# Nanobody substitutions against a mycobacterial GreA/GreB domain protein

The target is a Mycobacterium transcription elongation factor GreA/GreB C-terminal domain-containing protein, possibly a single domain of it: MDRLLRTGPAPSDNSDVLPGGTQVTLKFADGEVVTMHVISIVEETPVGREAETLTARSPLALALVGHKAGDKVTYSTPQGESQVELVALKLPK

The starting binder is a 114-residue nanobody: DVQLQESGGGLVQAGGSLRLSCAASGSVDGFNMMGWWRQAPGKEREFVARISYDGLTALADSVKGRFTISIDSAENTLALQMNRLKPEDTAVYYCFALDFGRYWGQGTQVTVSS

Predicted structure:
Amino acid sequence: MDRLLRTGPAPSDNSDVLPGGTQVTLKFADGEVVTMHVISIVEETPVGREAETLTARSPLALALVGHKAGDKVTYSTPQGESQVELVALKLPK
Amino acid sequence: DVQLQESGGGLVQAGGSLRLSCAASGSVDGFNMMGWWRQAPGKEREFVARISYDGLTALADSVKGRFTISIDSAENTLALQMNRLKPEDTAVYYCFALDFGRYWGQGTQVTVSS
């Protein structure tokens, strides 16, 4: 079954979410550095990199909107507060 | 810190079904993504299925139509329903969660006999 669950249209402009195809290199609080691939739809997932993908409206992806390389981003989740460093950001062409 | 523990693995004959569960220390509704990967002996770990924060699911082509991924908010678990199992499905199955870090479970063995 390849059908995606569709929700109703959300208000959308490019400033609300990172564009699909964006790569963000993140340093997590435990020191791990991972390049994540932002996707707008599940079909954009790079083969073999599914553990390194984010949907554009996920909490982590939303927390990164408006930030640039070098920024430290603090966020709250049900698991608590944490900080991630945005080491690099590469927008799609 | 997120802790993940898989259960439900075992030995099953081809054509049979198994249901895997993954218990999480944090709320399953709050992760950016959760999913299942598997690793057969001598092979690379491969993607099986995931469910994102907004409820979108993706499955590997090899399991589409046979496997279903879901979240049970009441039990605070991630589930993988595996139907029409084949010997090729034999592997250790790992639960995965993406929070503000990447977390893997210890794995549960699934063995499908022909």
């Amino acid at each position: 079954m390849d059908r995606l669950l569709r929700t109703g249209p959300a208000p959308s402009d490019n400033s609300d979410v990172l564009p699909g195809g964006t790569q963000v290199t993140l340093k997590f609080a435990d020191g791990e550095v991972v390049t994540m691939h932002v996707i707008s739809i599940v079909e954009e997932t790079p083969v073999g990199r599914e553990a390194e993908t984010l949907t554009a409206r996920s909490p982590l992806a939303l927390a990164l909107v408006g930030h640039k390389a070098g920024d430290k981003v603090t966020y709250s989740t049900p698991q608590g507060e944490s900080q991630v460093e945005l080491v690099a950001l590469k927008l799609p062409k | 810190d997120v802790q993940l523990q898989e259960s439900g693995g075992g030995l099953v004959q081809a054509g049979g079904s198994l249901r895997l569960s993954c218990a999480a220390s944090g709320s399953v509704d709050g992760f950016n993504m959760m999913g299942w990967w598997r690793q057969a002996p001598g092979k690379e770990r491969e993607f099986v299925a995931r469910i994102s924060y907004d409820g979108l699911t993706a499955l590997a082509d090899s399991v589409k139509g046979r496997f279903t991924i879901s979240i049970d908010s009441a039990e605070n678990t991630l589930a993988l329903q595996m139907n029409r199992l084949k010997p090729e499905d034999t592997a250790v199955y790992y639960c995965f969660a993406l929070d503000f870090g990447r977390y893997w479970g210890q794995g549960t063995q699934v063995t499908v006999s022909s």

The site includes the target's helical residues V42, P59 and L60, strand residues such as E32, M36, T55, Y75 and T77, and loop residues such as A51, R57 and Q79. Numbering is sequential along each chain and follows no antibody scheme.

All structures and substitution effects are computed predictions, not measurements. Each mutant is built on and compared with the parent sequence, meaning the best design up to that point.

## S52->K/L98->S

For S52->K/L98->S, the predicted binding verdict is strongly unfavorable. In the parent, S52 of CDR2 grazes target T55, and L98 of CDR3 rests against target M36. The mutant has no reliable pose. Crowding by lysine or loss of leucine's hydrophobic contact could each be responsible.

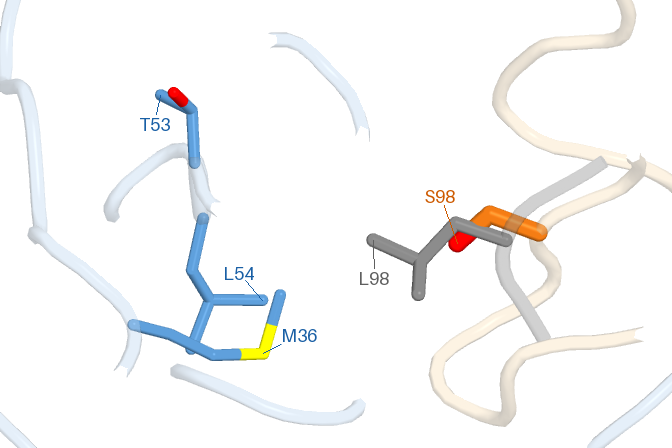
L98->S near target M36, T53 and L54, with the old side chain gray, the new one orange and target residues blue. Throughout, dashed lines are the polar contacts of just the one model drawn; the discussion ignores those that don't recur across predictions.

## L56->E

L56->E seems to hurt predicted binding badly. The CDR2 glutamate still lies against target V42, as leucine does, but brings a negative charge close to target E43, which probably repels it. Binder R50 also loses its hydrogen bond to target T53, and new contacts from binder Y53 to target R57 apparently do not compensate.

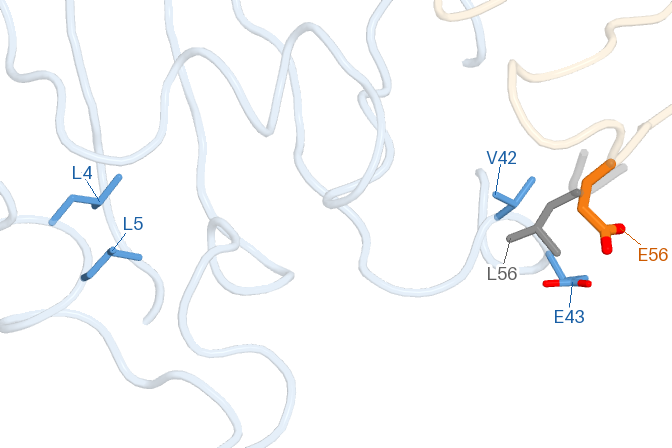
L56->E beside target V42 and E43.

## F100->S

When F100->S is applied, modelled binding persists about unchanged. The CDR3 phenylalanine covers target L60, Y75, T77 and S82, whereas serine only brushes this area. Binder L98 gains contact with target F28, perhaps offsetting the loss. An aromatic ring appears dispensable here, but the parent is kept.

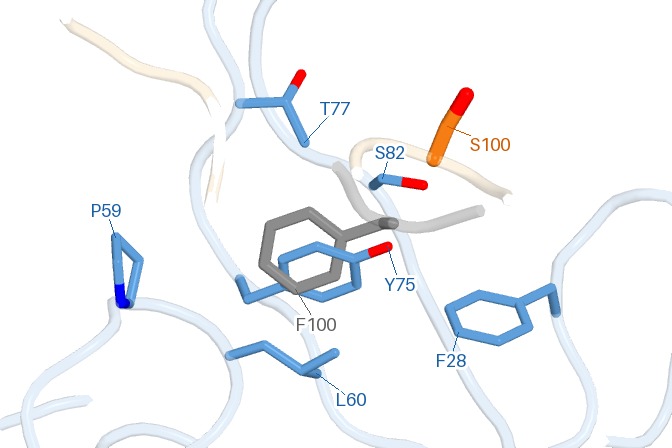
F100->S among target F28, L60, Y75, T77 and S82.

## D54->E

Against the target, the D54->E mutant is predicted to perform better than the parent sequence. The CDR2 aspartate hardly reaches target T55. Glutamate hydrogen-bonds to T55 and to the backbone of target R57, and also leans against R57. The charge is unchanged, so the extra methylene probably supplies the necessary reach. This mutant becomes the parent.

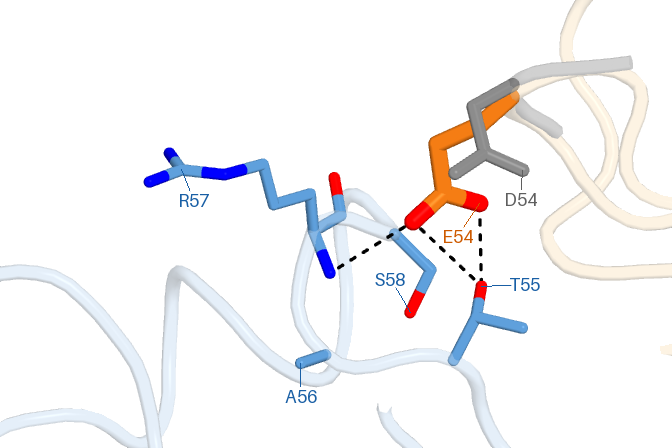
D54->E beside target T55, R57 and S58.

## Y53->L/F100->P

The computed verdict on Y53->L/F100->P is strongly unfavorable. In the parent, Y53 of CDR2 sits on target S58 and P59, while F100 lies along target Y75 and Q79 to S82. No dependable pose emerges for the mutant. Leucine lacks a flat ring to set against P59, and proline restricts the CDR3 backbone; either could explain the decline.

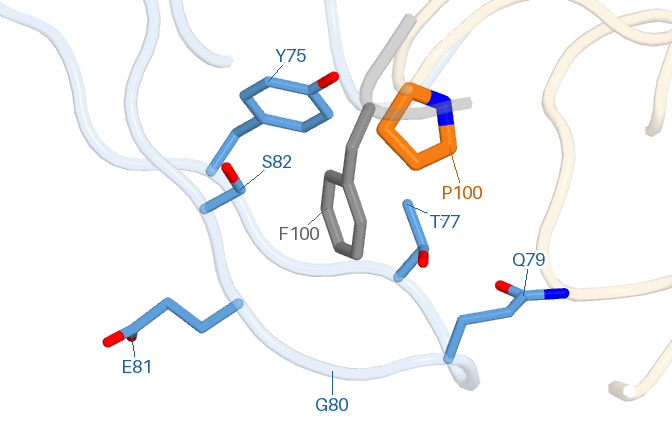
F100->P overlaid on the parent pose, near target Y75, T77 and Q79 to S82.

## G30->S/A58->N

G30->S/A58->N appears to help modelled binding. In CDR1, glycine only skims the target, whereas serine nestles against target P78 and hydrogen-bonds to target Q79. In CDR2, asparagine keeps alanine's contact with target V42. Elsewhere, binder R50 settles against target T45, and binder D99 loses a hydrogen bond to target T77. The serine bond is a plausible contributor, but neither substitution is tested alone. Both are carried forward.

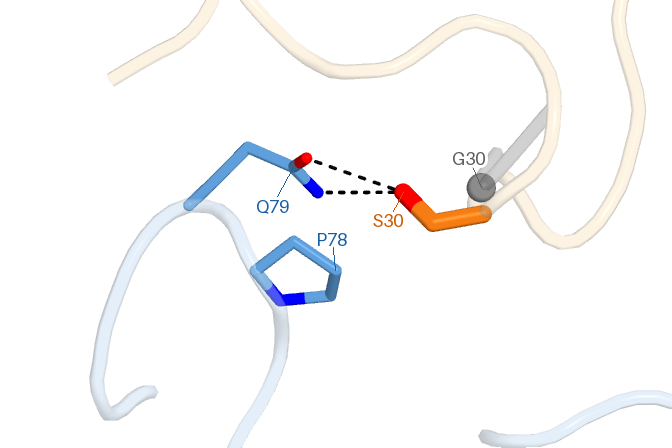
G30->S beside target P78 and Q79.

## G101->P

With G101->P, binding is expected to weaken sharply. This CDR3 glycine makes only glancing contact with target F28, yet the mutant yields no trustworthy pose. So slight a contact does not explain the result. The loop may need a backbone conformation that glycine permits and proline forbids.

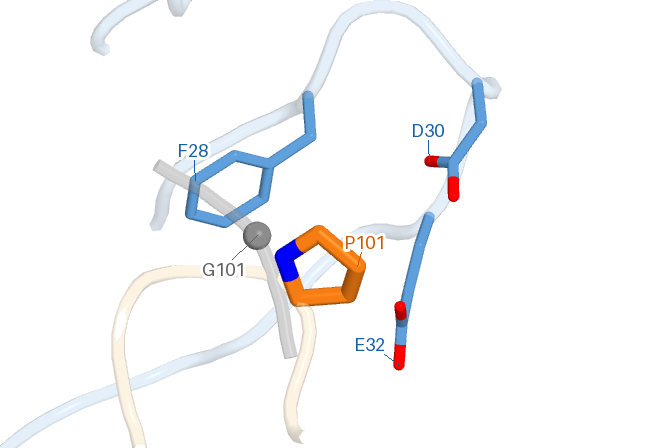
G101->P near target F28, D30 and E32.

## S52->K/L56->I

The S52->K/L56->I mutant performs far worse than the parent sequence in the prediction. Within the parent's CDR2, S52 now fits against target T55, and L56 lightly touches target V42. The mutant's placement is uncertain. Both mutants carrying K52 fare poorly, suggesting little room for a long, charged side chain, although each includes a second change.

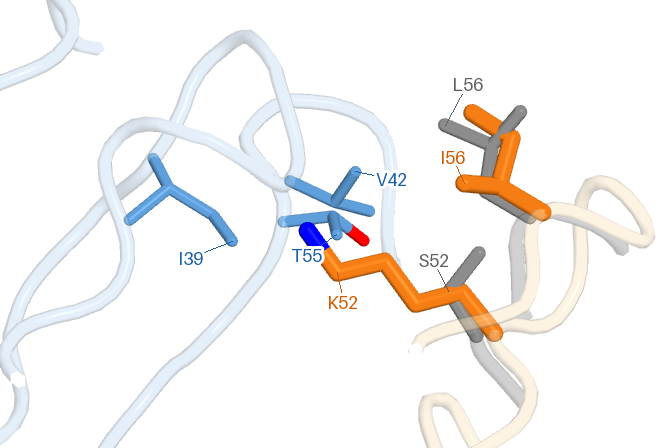
S52->K/L56->I overlaid on the parent pose, near target I39, V42 and T55.

## N32->D/N58->T

For N32->D/N58->T, the modelled verdict is decidedly unfavorable. N32 of CDR1 tucks against target L54, S58 and L60 and hydrogen-bonds to the L60 backbone. In the mutant the pose shifts: aspartate only grazes target S58, and threonine in CDR2 loses steady contact with target V42. Hydrogen bonds to target T53 and Q79 also disappear. Aspartate lacks asparagine's donor group and puts charge beside leucines, a plausible cause, though threonine may contribute.

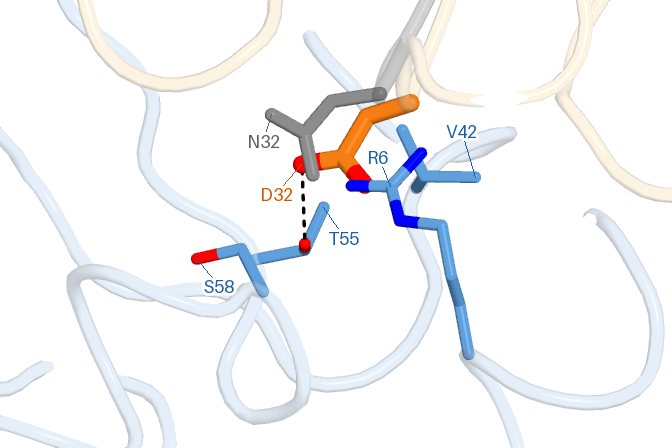
N32->D with the parent overlaid on the mutant pose, near target V42, T55 and S58.

## L98->A

L98->A seems very damaging to predicted binding. Shortening this CDR3 side chain removes the bulk that meets target M36, and no reliable pose remains. Together with the earlier serine mutant, this suggests that position 98 needs a sizeable hydrophobic residue, whether to fill the interface or to support the loop.

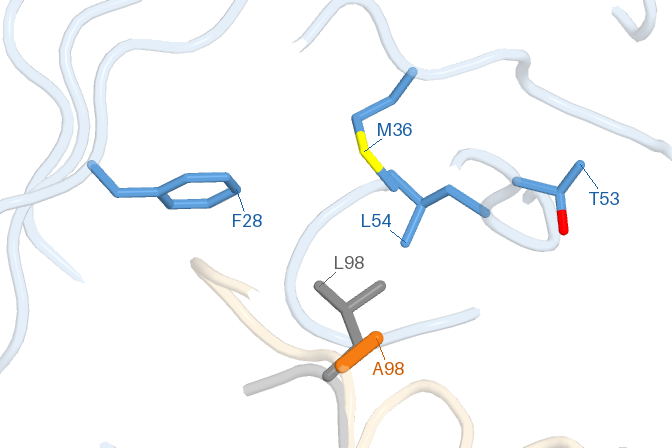
L98->A overlaid on the parent pose, near target F28, M36, T53 and L54.

## S27->A

When S27->A is introduced, predicted binding stays roughly level. This CDR1 position hydrogen-bonds to target Q79 through its backbone, which alanine does too. The hydroxyl therefore seems unnecessary. Without a gain, the parent keeps its serine.

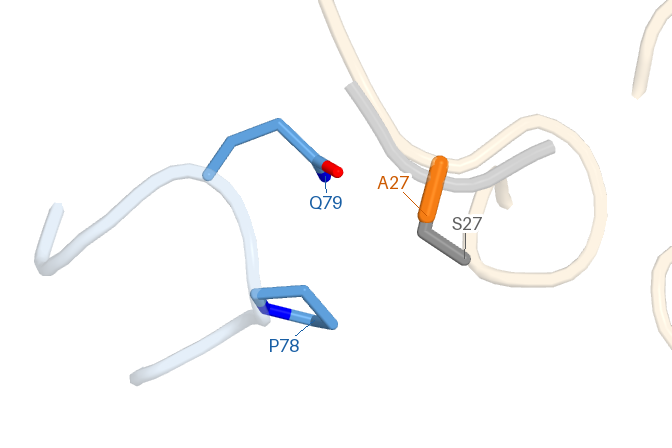
S27->A beside target P78 and Q79.

## E54->L/R102->L

The E54->L/R102->L mutant is expected to perform much worse than the parent sequence. Binder E54 hydrogen-bonds to target T55 and the R57 backbone, while R102 of CDR3 forms a salt bridge with target E32 and rests on target V34. Leucine side chains cannot supply these polar interactions, and the mutant has no dependable pose. The two effects cannot be separated.

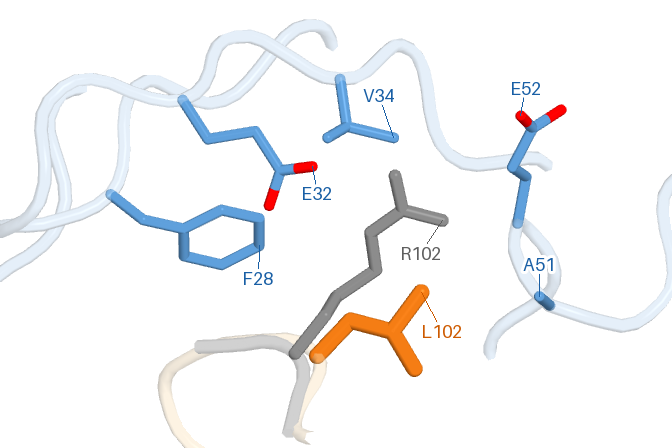
R102->L overlaid on the parent pose, near target E32, V34 and E52.

## R102->E

The predicted verdict on R102->E is strongly unfavorable. Charge reversal removes the salt bridge to target E32, and the nanobody adopts a different pose, with glutamate against target G20 and hydrogen-bonded to target S40. The acidic patch around target E32 and E52 probably attracts arginine and repels glutamate.

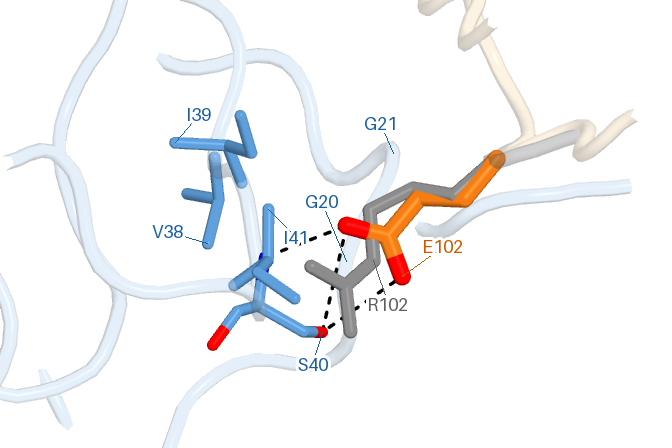
R102->E with the parent overlaid on the mutant pose, near target G20, I39 and S40.

## N32->W/F100->T

N32->W/F100->T appears to hurt modelled binding severely. The parent holds N32 against target L54, S58 and L60, and F100 against target Y75, T77 and S82. The mutant cannot be placed with confidence. Because serine is tolerated at 100, bulky tryptophan in asparagine's niche is the likelier cause, though this is not isolated.

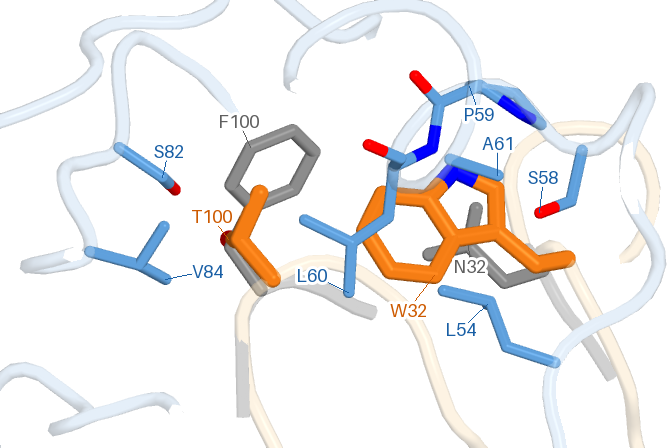
N32->W/F100->T overlaid on the parent pose, near target L54, S58, L60 and S82.

## L56->M/R102->Y

With L56->M/R102->Y, binding is predicted to weaken greatly. Binder L56 has only marginal contact with target V42, whereas R102 pairs with target E32. No reliable pose is found. Tyrosine offers bulk without positive charge, consistent with the other poor results at 102, while methionine's role is unknown.

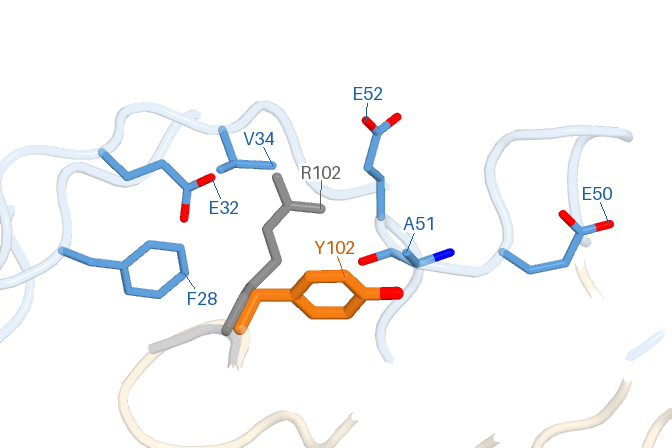
R102->Y overlaid on the parent pose, near target F28, E32, V34 and E52.

## L56->A/F100->L

Against the target, the L56->A/F100->L mutant is computed to outperform the parent sequence. Alanine sits against target V42, which the larger leucine only brushes. L100 keeps phenylalanine's contacts with target Y75, T77 and S82, extends across Q79 to E81, and makes a backbone hydrogen bond to Y75. Neighboring binder D99 regains its hydrogen bond to target T77, although binder E54 loses target R57 and binder S52 loses target T55. Smaller side chains may let the loops seat more closely, but the credit cannot be divided. Both substitutions are carried forward.

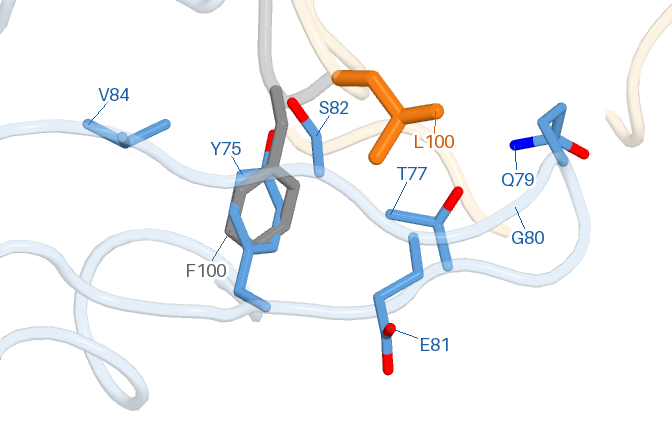
F100->L beside target Y75, T77 and Q79 to S82.

## Y53->E/D99->T

For Y53->E/D99->T, the computed verdict is heavily unfavorable. In the parent, binder Y53 covers target S58 and P59, and D99 of CDR3 hydrogen-bonds to target T77, Q79 and the Y75 region. The mutant lacks a credible pose. Losing the aromatic ring, the carboxylate or both could account for this.

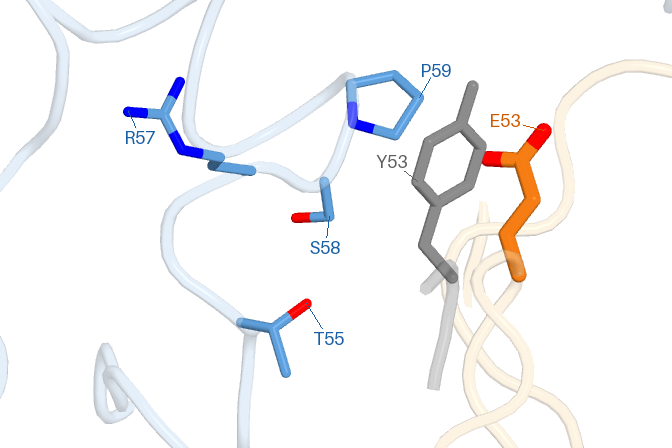
Y53->E overlaid on the parent pose, near target R57, S58 and P59.

## Final design and target preferences

The best design carries G30->S/D54->E/L56->A/A58->N/F100->L and is predicted to bind far better than the start, with a confidently modelled interface: DVQLQESGGGLVQAGGSLRLSCAASGSVDSFNMMGWWRQAPGKEREFVARISYEGATNLADSVKGRFTISIDSAENTLALQMNRLKPEDTAVYYCFALDLGRYWGQGTQVTVSS

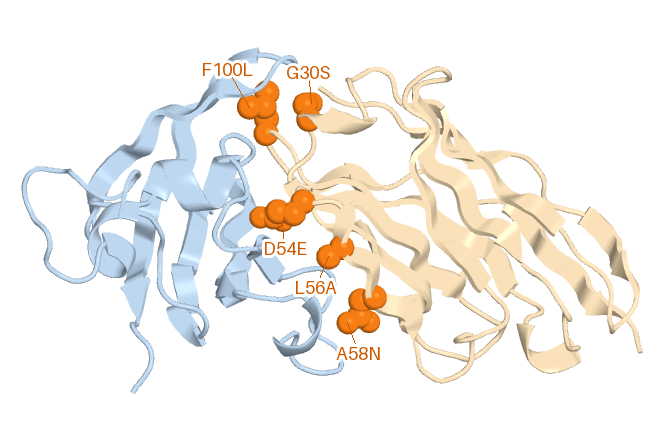
The final complex, with the target pale blue, the binder pale orange and side chains that differ from the start as orange spheres.

The predictions favor a positive charge at binder position 102, facing target E32 and E52, a substantial hydrophobic residue at 98, and glycine over proline at 101. They also favor glutamate over aspartate at 54, reaching target T55. Single substitutions support each of these.

With less certainty, they favor a small, uncharged residue at 56 beside target V42, and serine at 30 with leucine at 100 along the target's Y75 to S82 stretch. Binder N32, S52, Y53 and D99 seem worth keeping, although they change only in double mutants. Binder R50, bonded to target T45 and T53, and M33, W37, F47 and F96, around target E50 and A51, also carry the interface but are untested. Position 27 accepts serine or alanine.

The changes to avoid, on these predictions, are acidic residues at 56 or 102, small residues at 98, proline at 101 and, probably, bulky replacements at 32 or 52.